Designing a minibinder against GINS complex subunit 2

The target was GINS complex subunit 2 from Strongyloides.

Target sequence: MGIEECQFIAEQSLISFVPNFSAEEEEFCSAGLVKFEAGLPVEIPIWMASILKARSKGYIVAPNWLNAPSIEQFIQAEKKQFTFTKLPDNFFCISLILINKFKNDIENIDTIKILIQDLWDKRLSKMRSSLIKFFVQENISHVRINNITLFESCYVGPIIFTGSKNLDAIKKMLDNLTTTQPVVF

Starting binder sequence: MILEEILEKFGESQEFYISMPEQAIYQFANSDDPDLAEILEEELKYRKEVFKRLVRKLEAEIAEEEEE

The predicted pose of the binder on its target:
């Protein structure tokens, strides 16, 4: 399971999209779940919103958790405990997609990028500590970490699945991963 | 566990993966942007193929874990 599969899965998630056009009413079989009316939000997959955005057909409404106050709360909760706190589904992958493709639709985008980076860095530090802990207990091949996101699992997955039993090797792999493939929001 | 959750989400999203996008794309058939419907249809076709491959890959990974 790689990062590309994480992105594919995240793009299936629904997002609120506000079209700047209206579909014609003569559509016989299209009276179903989705109808595009100018100015009225509809729930569509992120991949569809991305294509419509690229062709200037509207804008998204950011998820209710993609704002500075919410992300600050996630950071503070993450600081209060040694274990991982729960995040919205596909949090990092959706954030990355929206920052890259819908930046003009996100209020306070520069602040949000900094805050998400802080949250990622904090959780990455926890993942490093947790992996070292599981190696010492010889449980590295059966690692189950509550509340890590799919994106995080995909990021550290190669280290977990190598089955290394050498602590120095695991530390070196983690250092190499974070140095050569840093995640930047 | 994470693999099982992924398979459940793909199963639960099949209606939105196929039926809802097809209905949405139909609304662009006679739009003032004639290439848009084709672009969306090609992307949906691509995503259907990736979805099938990903499900098979995840099912194989789950089967390997259960053999342990």
């Amino acid at each position: 399971m790689g990062i590309e599969e994480c992105q594919f899965i995240a793009e299936q998630s629904l997002i609120s999209f506000v079209p700047n056009f209206s579909a014609e009413e003569e559509e016989f079989c299209s009276a179903g779940l989705v109808k595009f009316e100018a100015g009225l939000p509809v729930e569509i997959p992120i991949w569809m919103a991305s294509i419509l955005k690229a062709r200037s057909k509207g804008y998204i409404v950011a998820p209710n958790w993609l704002n500075a106050p919410s992300i600050e709360q996630f950071i503070q909760a993450e600081k209060k405990q040694f274990t991982f706190t729960k995040l919205p589904d596909n949090f990092f992958c959706i954030s990355l997609i929206l920052i890259n493709k819908f930046k003009n639709d996100i209020e306070n985008i520069d602040t949000i990028k900094i805050l998400i980076q802080d949250l990622w860095d904090k959780r990455l530090s926890k993942m490093r500590s947790s992996l070292i802990k599981f190696f010492v207990q010889e449980n590295i091949s059966h690692v189950r970490i509550n509340n890590i996101t799919l994106f995080e699992s995909c990021y550290v997955g190669p280290i977990i699945f190598t089955g290394s039993k050498n602590l120095d090797a695991i530390k070196k792999m983690l250092d190499n991963l974070t140095t050569t493939q840093p995640v930047v929001f | 566990m994470i693999l099982e959750e992924i398979l459940e989400k793909f199963g639960e999203s099949q209606e939105f993966y196929i039926s809802m996008p097809e209905q949405a794309i139909y609304q662009f058939a006679n739009s003032d942007d004639p290439d848009l419907a084709e672009i969306l249809e090609e992307e949906l076709k691509y995503r259907k193929e990736v979805f099938k491959r990903l499900v098979r890959k995840l099912e194989a990974e789950i089967a390997e874990e259960e053999e342990e």

All the structures and binding outcomes described here came from computation, and none was measured.

The first candidate carried M20P and K57R. Basically, the pair left predicted binding about where it was. In helix 2, binder M20 had rested against target V34, I44 and P45, whereas proline only grazed V34. In helix 3, arginine preserved the salt bridge from binder position 57 to target E5. The methionine's packing therefore seemed dispensable in this setting. The starting design was retained.

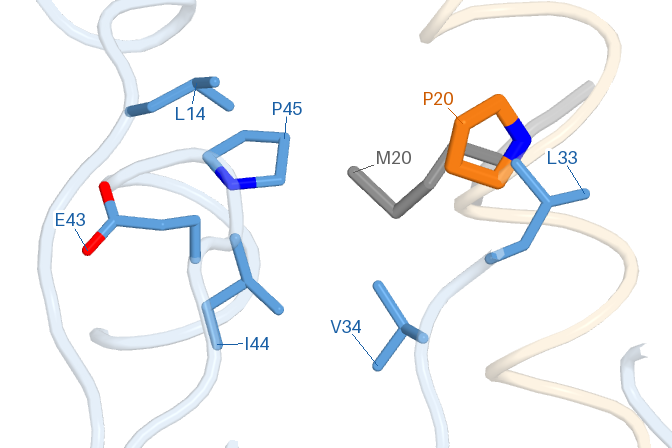
M20P is shown with the old side chain in gray, the new one in orange, and target residues including V34, I44 and P45 in blue. In every panel, a dashed line is a polar contact in that particular model; a bond that most other predictions lack is treated as absent in the text.

The outcome of D33S with L36A was a large loss of predicted binding. Binder D33, in a loop, had formed salt bridges with target R55 and K57, while binder L36 in helix 3 had packed against both and against target L52. The candidate could not be placed reliably on the target. Removing a negative charge and hydrophobic bulk together probably undermined this patch, and neither mutation was kept.

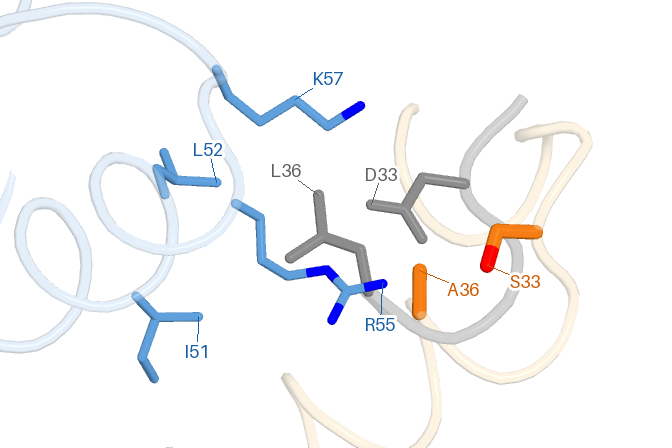
L36A and D33S are laid onto the earlier pose beside target I51, L52, R55 and K57.

For P21A with Q27I, the call was that predicted binding went up. Binder P21 had touched target W47 and M48, and alanine kept the W47 contact. Binder I27 stayed against target F36 but gave up the glutamine's contact with target A23 and its hydrogen bonds to the target backbone. Binder Q23 now bonded to the backbone of target L33 and V34, and binder Y17 to that of target Q12. Removing a proline may have steadied helix 2, and isoleucine may have suited the aromatic surface, but their effects could not be separated. This became the best design so far.

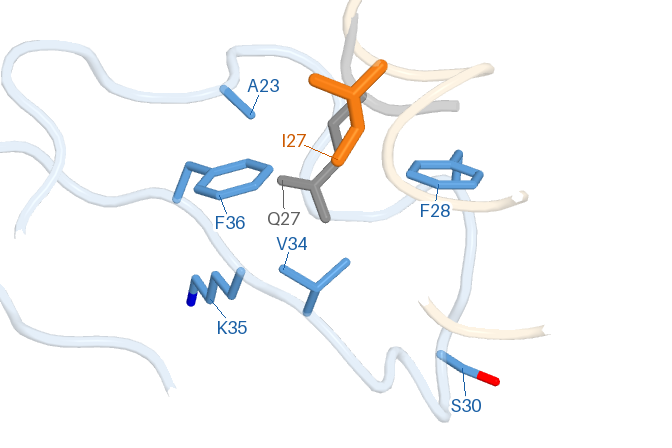
Q27I is shown near target A23, V34 and F36.

Computed against that design, F10L with A37G came out positive for binding. In helix 1, binder F10 had by then been contacting target F8, I9 and Q12, and leucine kept the two hydrophobic partners. Helix 1 also gained contacts with target E5, L150 and S153, although helix 2 lost some, including binder Y17's hydrogen bond. Binder position 37 had no lasting target contact before or after. The smaller leucine perhaps let helix 1 settle better, though an indirect effect of the glycine remained possible. Both mutations joined P21A and Q27I in the best design so far.

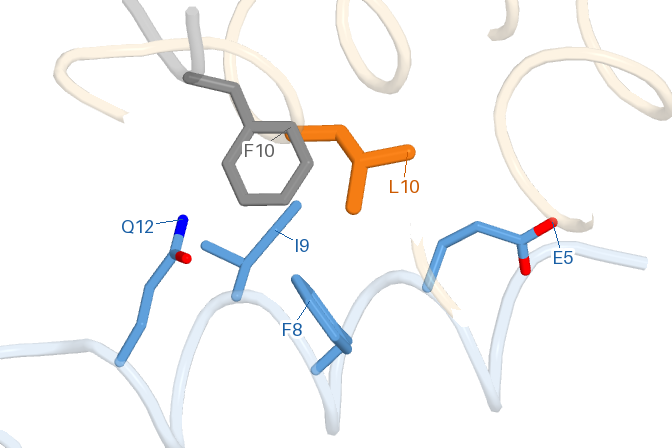
F10L is shown among target E5, F8, I9 and Q12.

Our model estimated that M20P with L54Y greatly diminished binding. Binder M20 had lain against target L14, L33, V34 and P45, and proline held none of them. Binder position 54 left target E4, E5 and F8 for target F28 as the binder changed its pose. Because M20P had been tolerated earlier, the tyrosine, or the proline in its new context, may have been responsible. The pair was dropped.

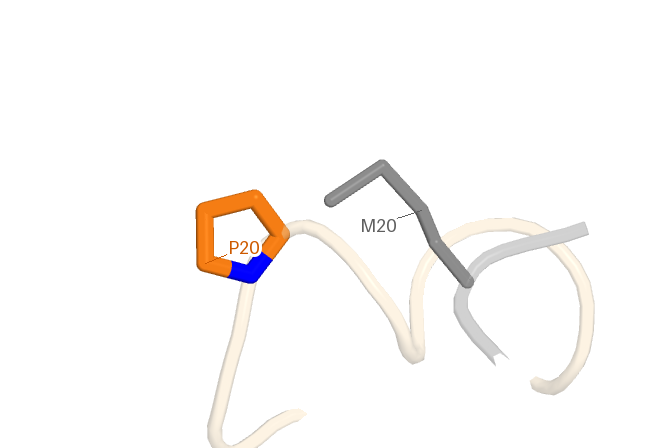
M20P is shown with the old binder laid onto the new pose and no target residue near enough to draw.

E43P and R53H, applied to the best design so far, yielded a far looser predicted binder. Binder E43 had leaned on target W47 and I51, and binder R53 had paired with target E4. No dependable pose emerged afterward. Proline lacks the backbone hydrogen bond donor that a helix needs and plausibly distorted helix 3, while the mostly neutral histidine would have been a poor salt bridge partner.

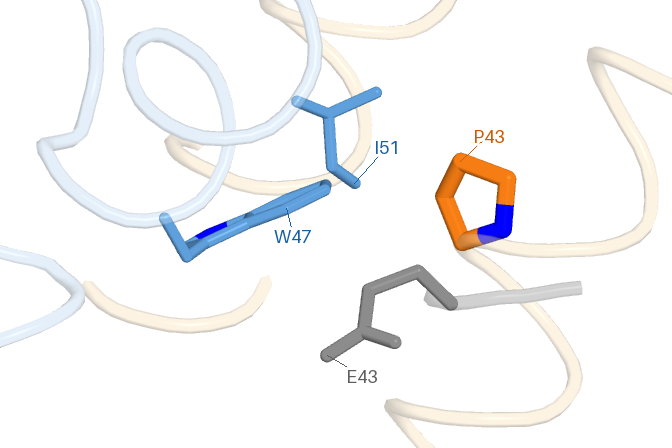
E43P is superimposed on the earlier pose next to target W47 and I51.

Basically, F28Y with L36I pushed predicted binding downward. Binder F28 had nestled among target F21, F36 and L52, and tyrosine lost F36. At binder position 36, isoleucine kept target R55 and K57 but lost L52. Both changes were chemically conservative, which suggested that this hydrophobic patch was sensitive to an added hydroxyl, a shifted branch point, or both.

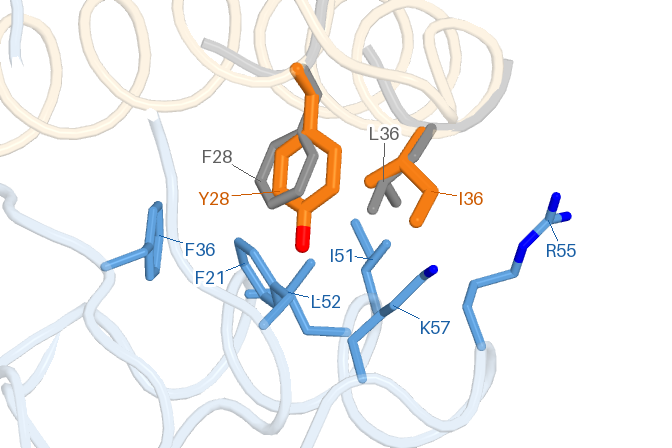
F28Y and L36I are shown with target F21, F36, L52, R55 and K57.

The modelled outcome of I6F with I27F was a large loss of binding. Binder position 6 exchanged target E5, L150 and C154 for I9, and binder position 27 left target F36 for F21, S22 and A23. The rings found new neighbors at the expense of the old ones, so at least one was probably too bulky for the space that isoleucine had filled.

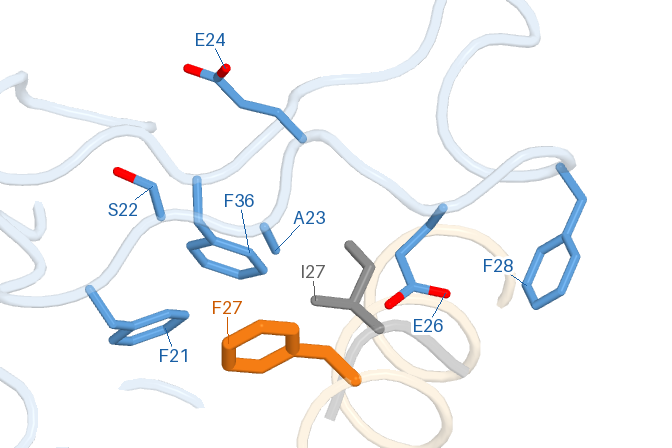
I27F is shown beside target F21, S22, A23 and F36.

For Y17L with Y26D, the call was that predicted binding stayed flat. Binder L17 kept the tyrosine's contact with target Q12 but not with L14. Binder Y26 had touched target F28, whereas aspartate sat near the similarly charged target E25. New hydrogen bonds from the backbone of binder K9 and L10 to target Q12 may have offset these costs, or the tyrosines may have contributed little. The best design so far was unchanged.

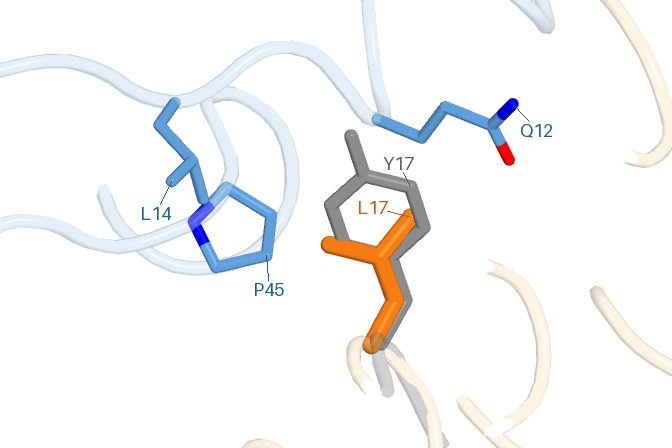
Y17L is shown with target Q12, L14 and P45.

Computed against the best design so far, A21R with R47L was strongly negative for binding. Binder A21 had sat against target W47. Binder R47 had packed against target F8 and W47, hydrogen bonded to the F8 backbone and formed a salt bridge with target E11. The candidate's placement was uncertain, but leucine could not have supplied those polar bonds, and a long, charged arginine at position 21 may have crowded the tryptophan.

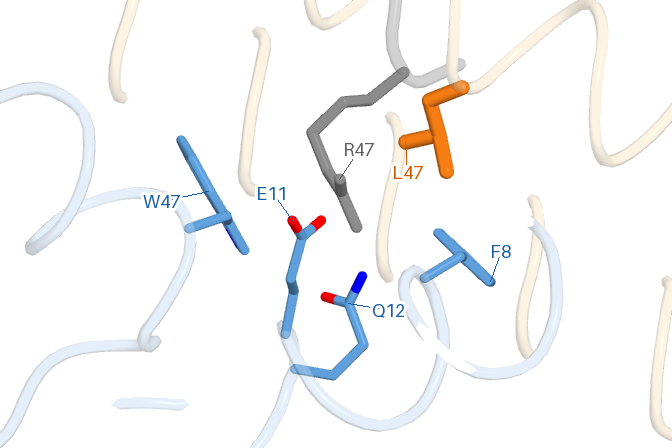
R47L is shown among target F8, E11, Q12 and W47.

Our model estimated that A21D with F51R sharply diminished binding. Binder A21 and F51 had covered target W47 and F8, respectively, and without them no trustworthy pose was found. Each mutation put a charge where a nonpolar side chain had met an aromatic ring, so the cost of stripping water from those charges was a likely cause.

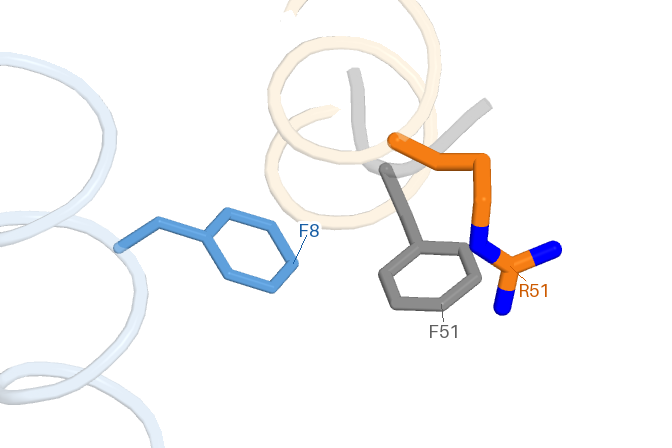
F51R is laid onto the earlier pose beside target F8.

I2F and L58W, applied together, yielded a looser predicted binder. Binder position 2 moved from target S153 and F161 to L150. Binder W58 added target M1 and I9 to the leucine's contact with target E5, but binder E5, I6 and L10 each lost a contact. The extra packing by helix 3 apparently did not make up for a disturbed helix 1.

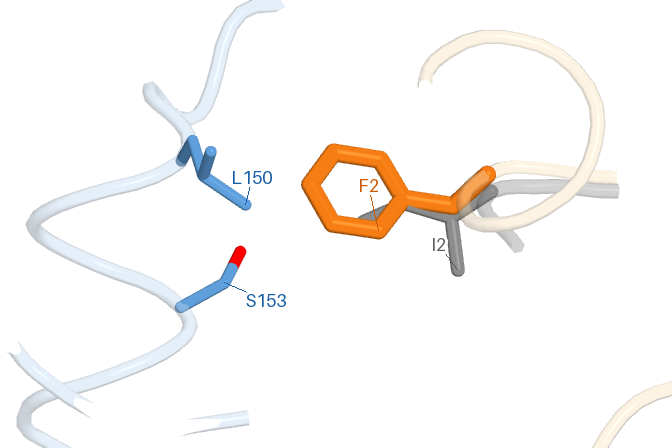
I2F is shown near target L150 and S153, with the old binder laid onto the new pose.

Basically, L10Y with I27H moved predicted binding downward. Binder Y10 lost target F8, kept I9, reached Q12 and hydrogen bonded to the I9 backbone. Binder H27 left target F36 for F21 and a bond to the backbone of target S22. The binder shifted, and helix 1 lost contacts with target L150 and S153. The new hydrogen bonds seemed a poor exchange for the earlier nonpolar fit.

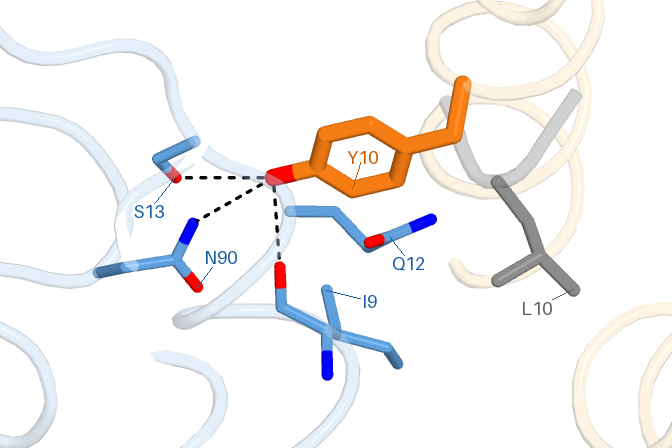
L10Y is shown near target I9, Q12 and S13, with the old binder superimposed on the new pose.

The outcome of F28L with E43R was a loss of predicted binding. Binder L28 still touched target F21 and F36 but no longer reached L52. Binder R43 lay against target W47 and I51, as the glutamate had, and helix 1 again shed contacts. Leucine may have underfilled the phenylalanine's site, although the charge reversal could also have mattered.

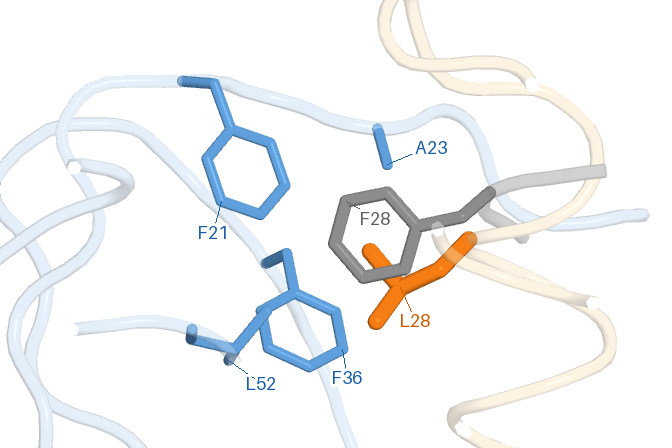
F28L is shown among target F21, A23, F36 and L52.

For A21E with L36I, the call was that predicted binding fell steeply. The binder repositioned, and its E21 had no stable partner where alanine had met target W47. Binder I36 kept target K57 but traded L52 and R55 for F21. L36I had appeared earlier in a milder loss, so the deeper one pointed toward the glutamate, in line with the other charged residues tried at position 21.

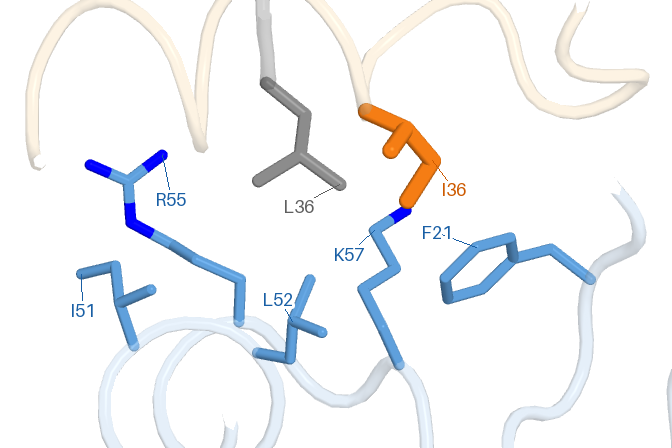
L36I is shown with target F21, L52, R55 and K57.

Computed against the best design so far, Y26F with L36K came out heavily negative for binding. Binder F26 kept target F28 and added E26. Binder K36, however, lost the leucine's hold on target L52, R55 and K57, and nearby binder D33 and I39 lost packing too. Lysine was the likelier cause, since it replaced a hydrophobic side chain with a positive charge beside two positive target residues.

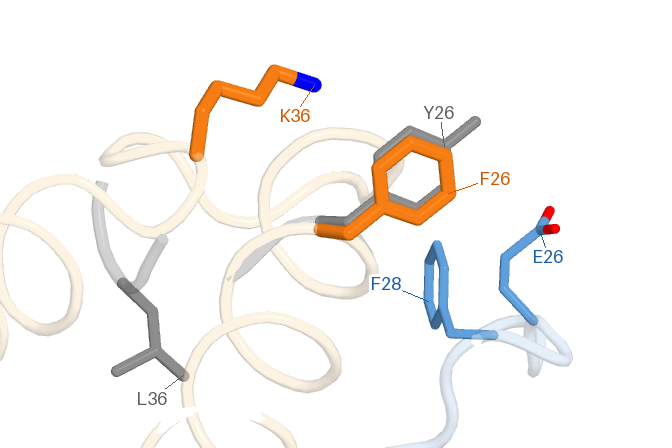
L36K and Y26F are shown with target E26 and F28, with the old binder laid onto the new pose.

Our model estimated that I2T with Y26W diminished binding. Binder T2 only brushed target R144, where isoleucine had packed against target S153 and F161, and other helix 1 contacts disappeared. Binder position 26 moved from target F28 to E25. As that position had earlier accepted aspartate, the smaller, more polar threonine seemed the more probable cause.

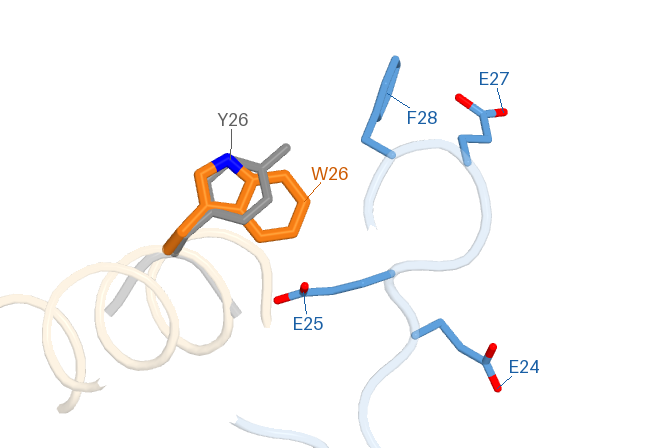
Y26W is shown beside target E24, E25, E27 and F28.

I2V and E43Y, applied to the best design so far, yielded a looser predicted binder. Binder Y43 kept target W47 and I51 and added a hydrogen bond to target E11. Binder V2 made no persistent contact, and binder E5, I6 and L10 again lost packing. Valine may have been too short to secure helix 1 at target S153 and F161, though the tyrosine was never tested alone.

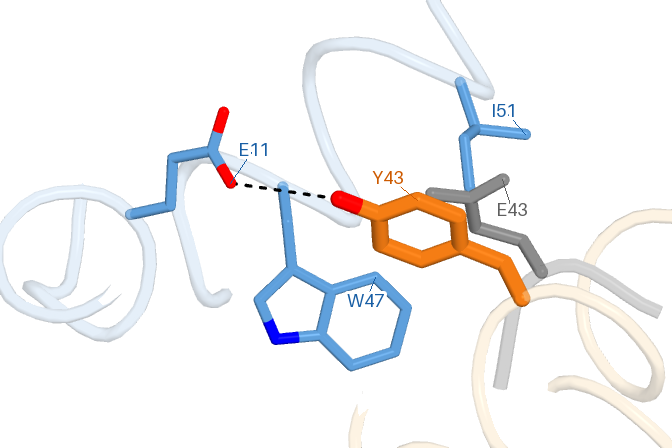
E43Y is shown with target E11, W47 and I51.

The best design overall was the fourth candidate, carrying F10L, P21A, Q27I and A37G. It was predicted to bind far better than the start, and its interface was modelled with confidence.

Final binder sequence: MILEEILEKLGESQEFYISMAEQAIYIFANSDDPDLGEILEEELKYRKEVFKRLVRKLEAEIAEEEEE

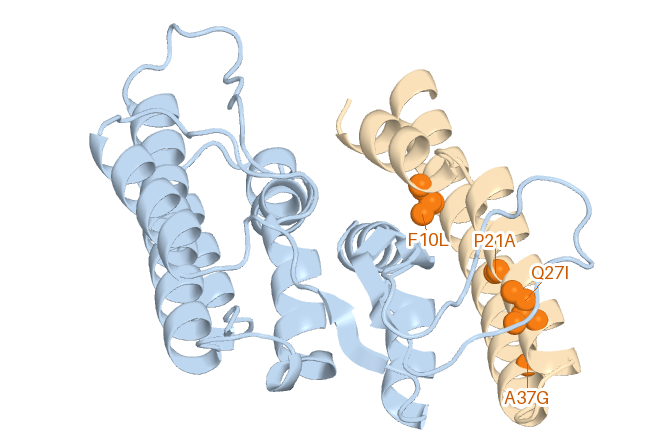
The whole final complex is shown with the target in pale blue, the binder in pale orange and the side chains that differ from the start as orange spheres.

The predictions favored closely fitted nonpolar side chains on all three helices, although paired mutations left each single preference an inference. In helix 1, these were binder I2 against target S153 and F161, binder I6 against target L150 and C154, and binder L10 against target F8 and I9. In helix 2, they were a small, uncharged A21 beside target W47, I27 on target F36, and binder F28 among target F21, F36 and L52. In helix 3, binder L36 met target L52, while binder F51 and L54 covered target F8.

The predictions also favored keeping charges that had opposite partners: binder D33 with target R55 and K57, binder R47 with target E11, and perhaps binder R53 with target E4. Binder positions 17 and 26 appeared more forgiving, and binder position 57 accepted either lysine or arginine. The binder changes they disfavored were a charge at 21 or 51, proline within helix 3, aromatic rings at 6, 10, 27 or 54, and every replacement tried for I2, F28 or L36, however conservative it looked.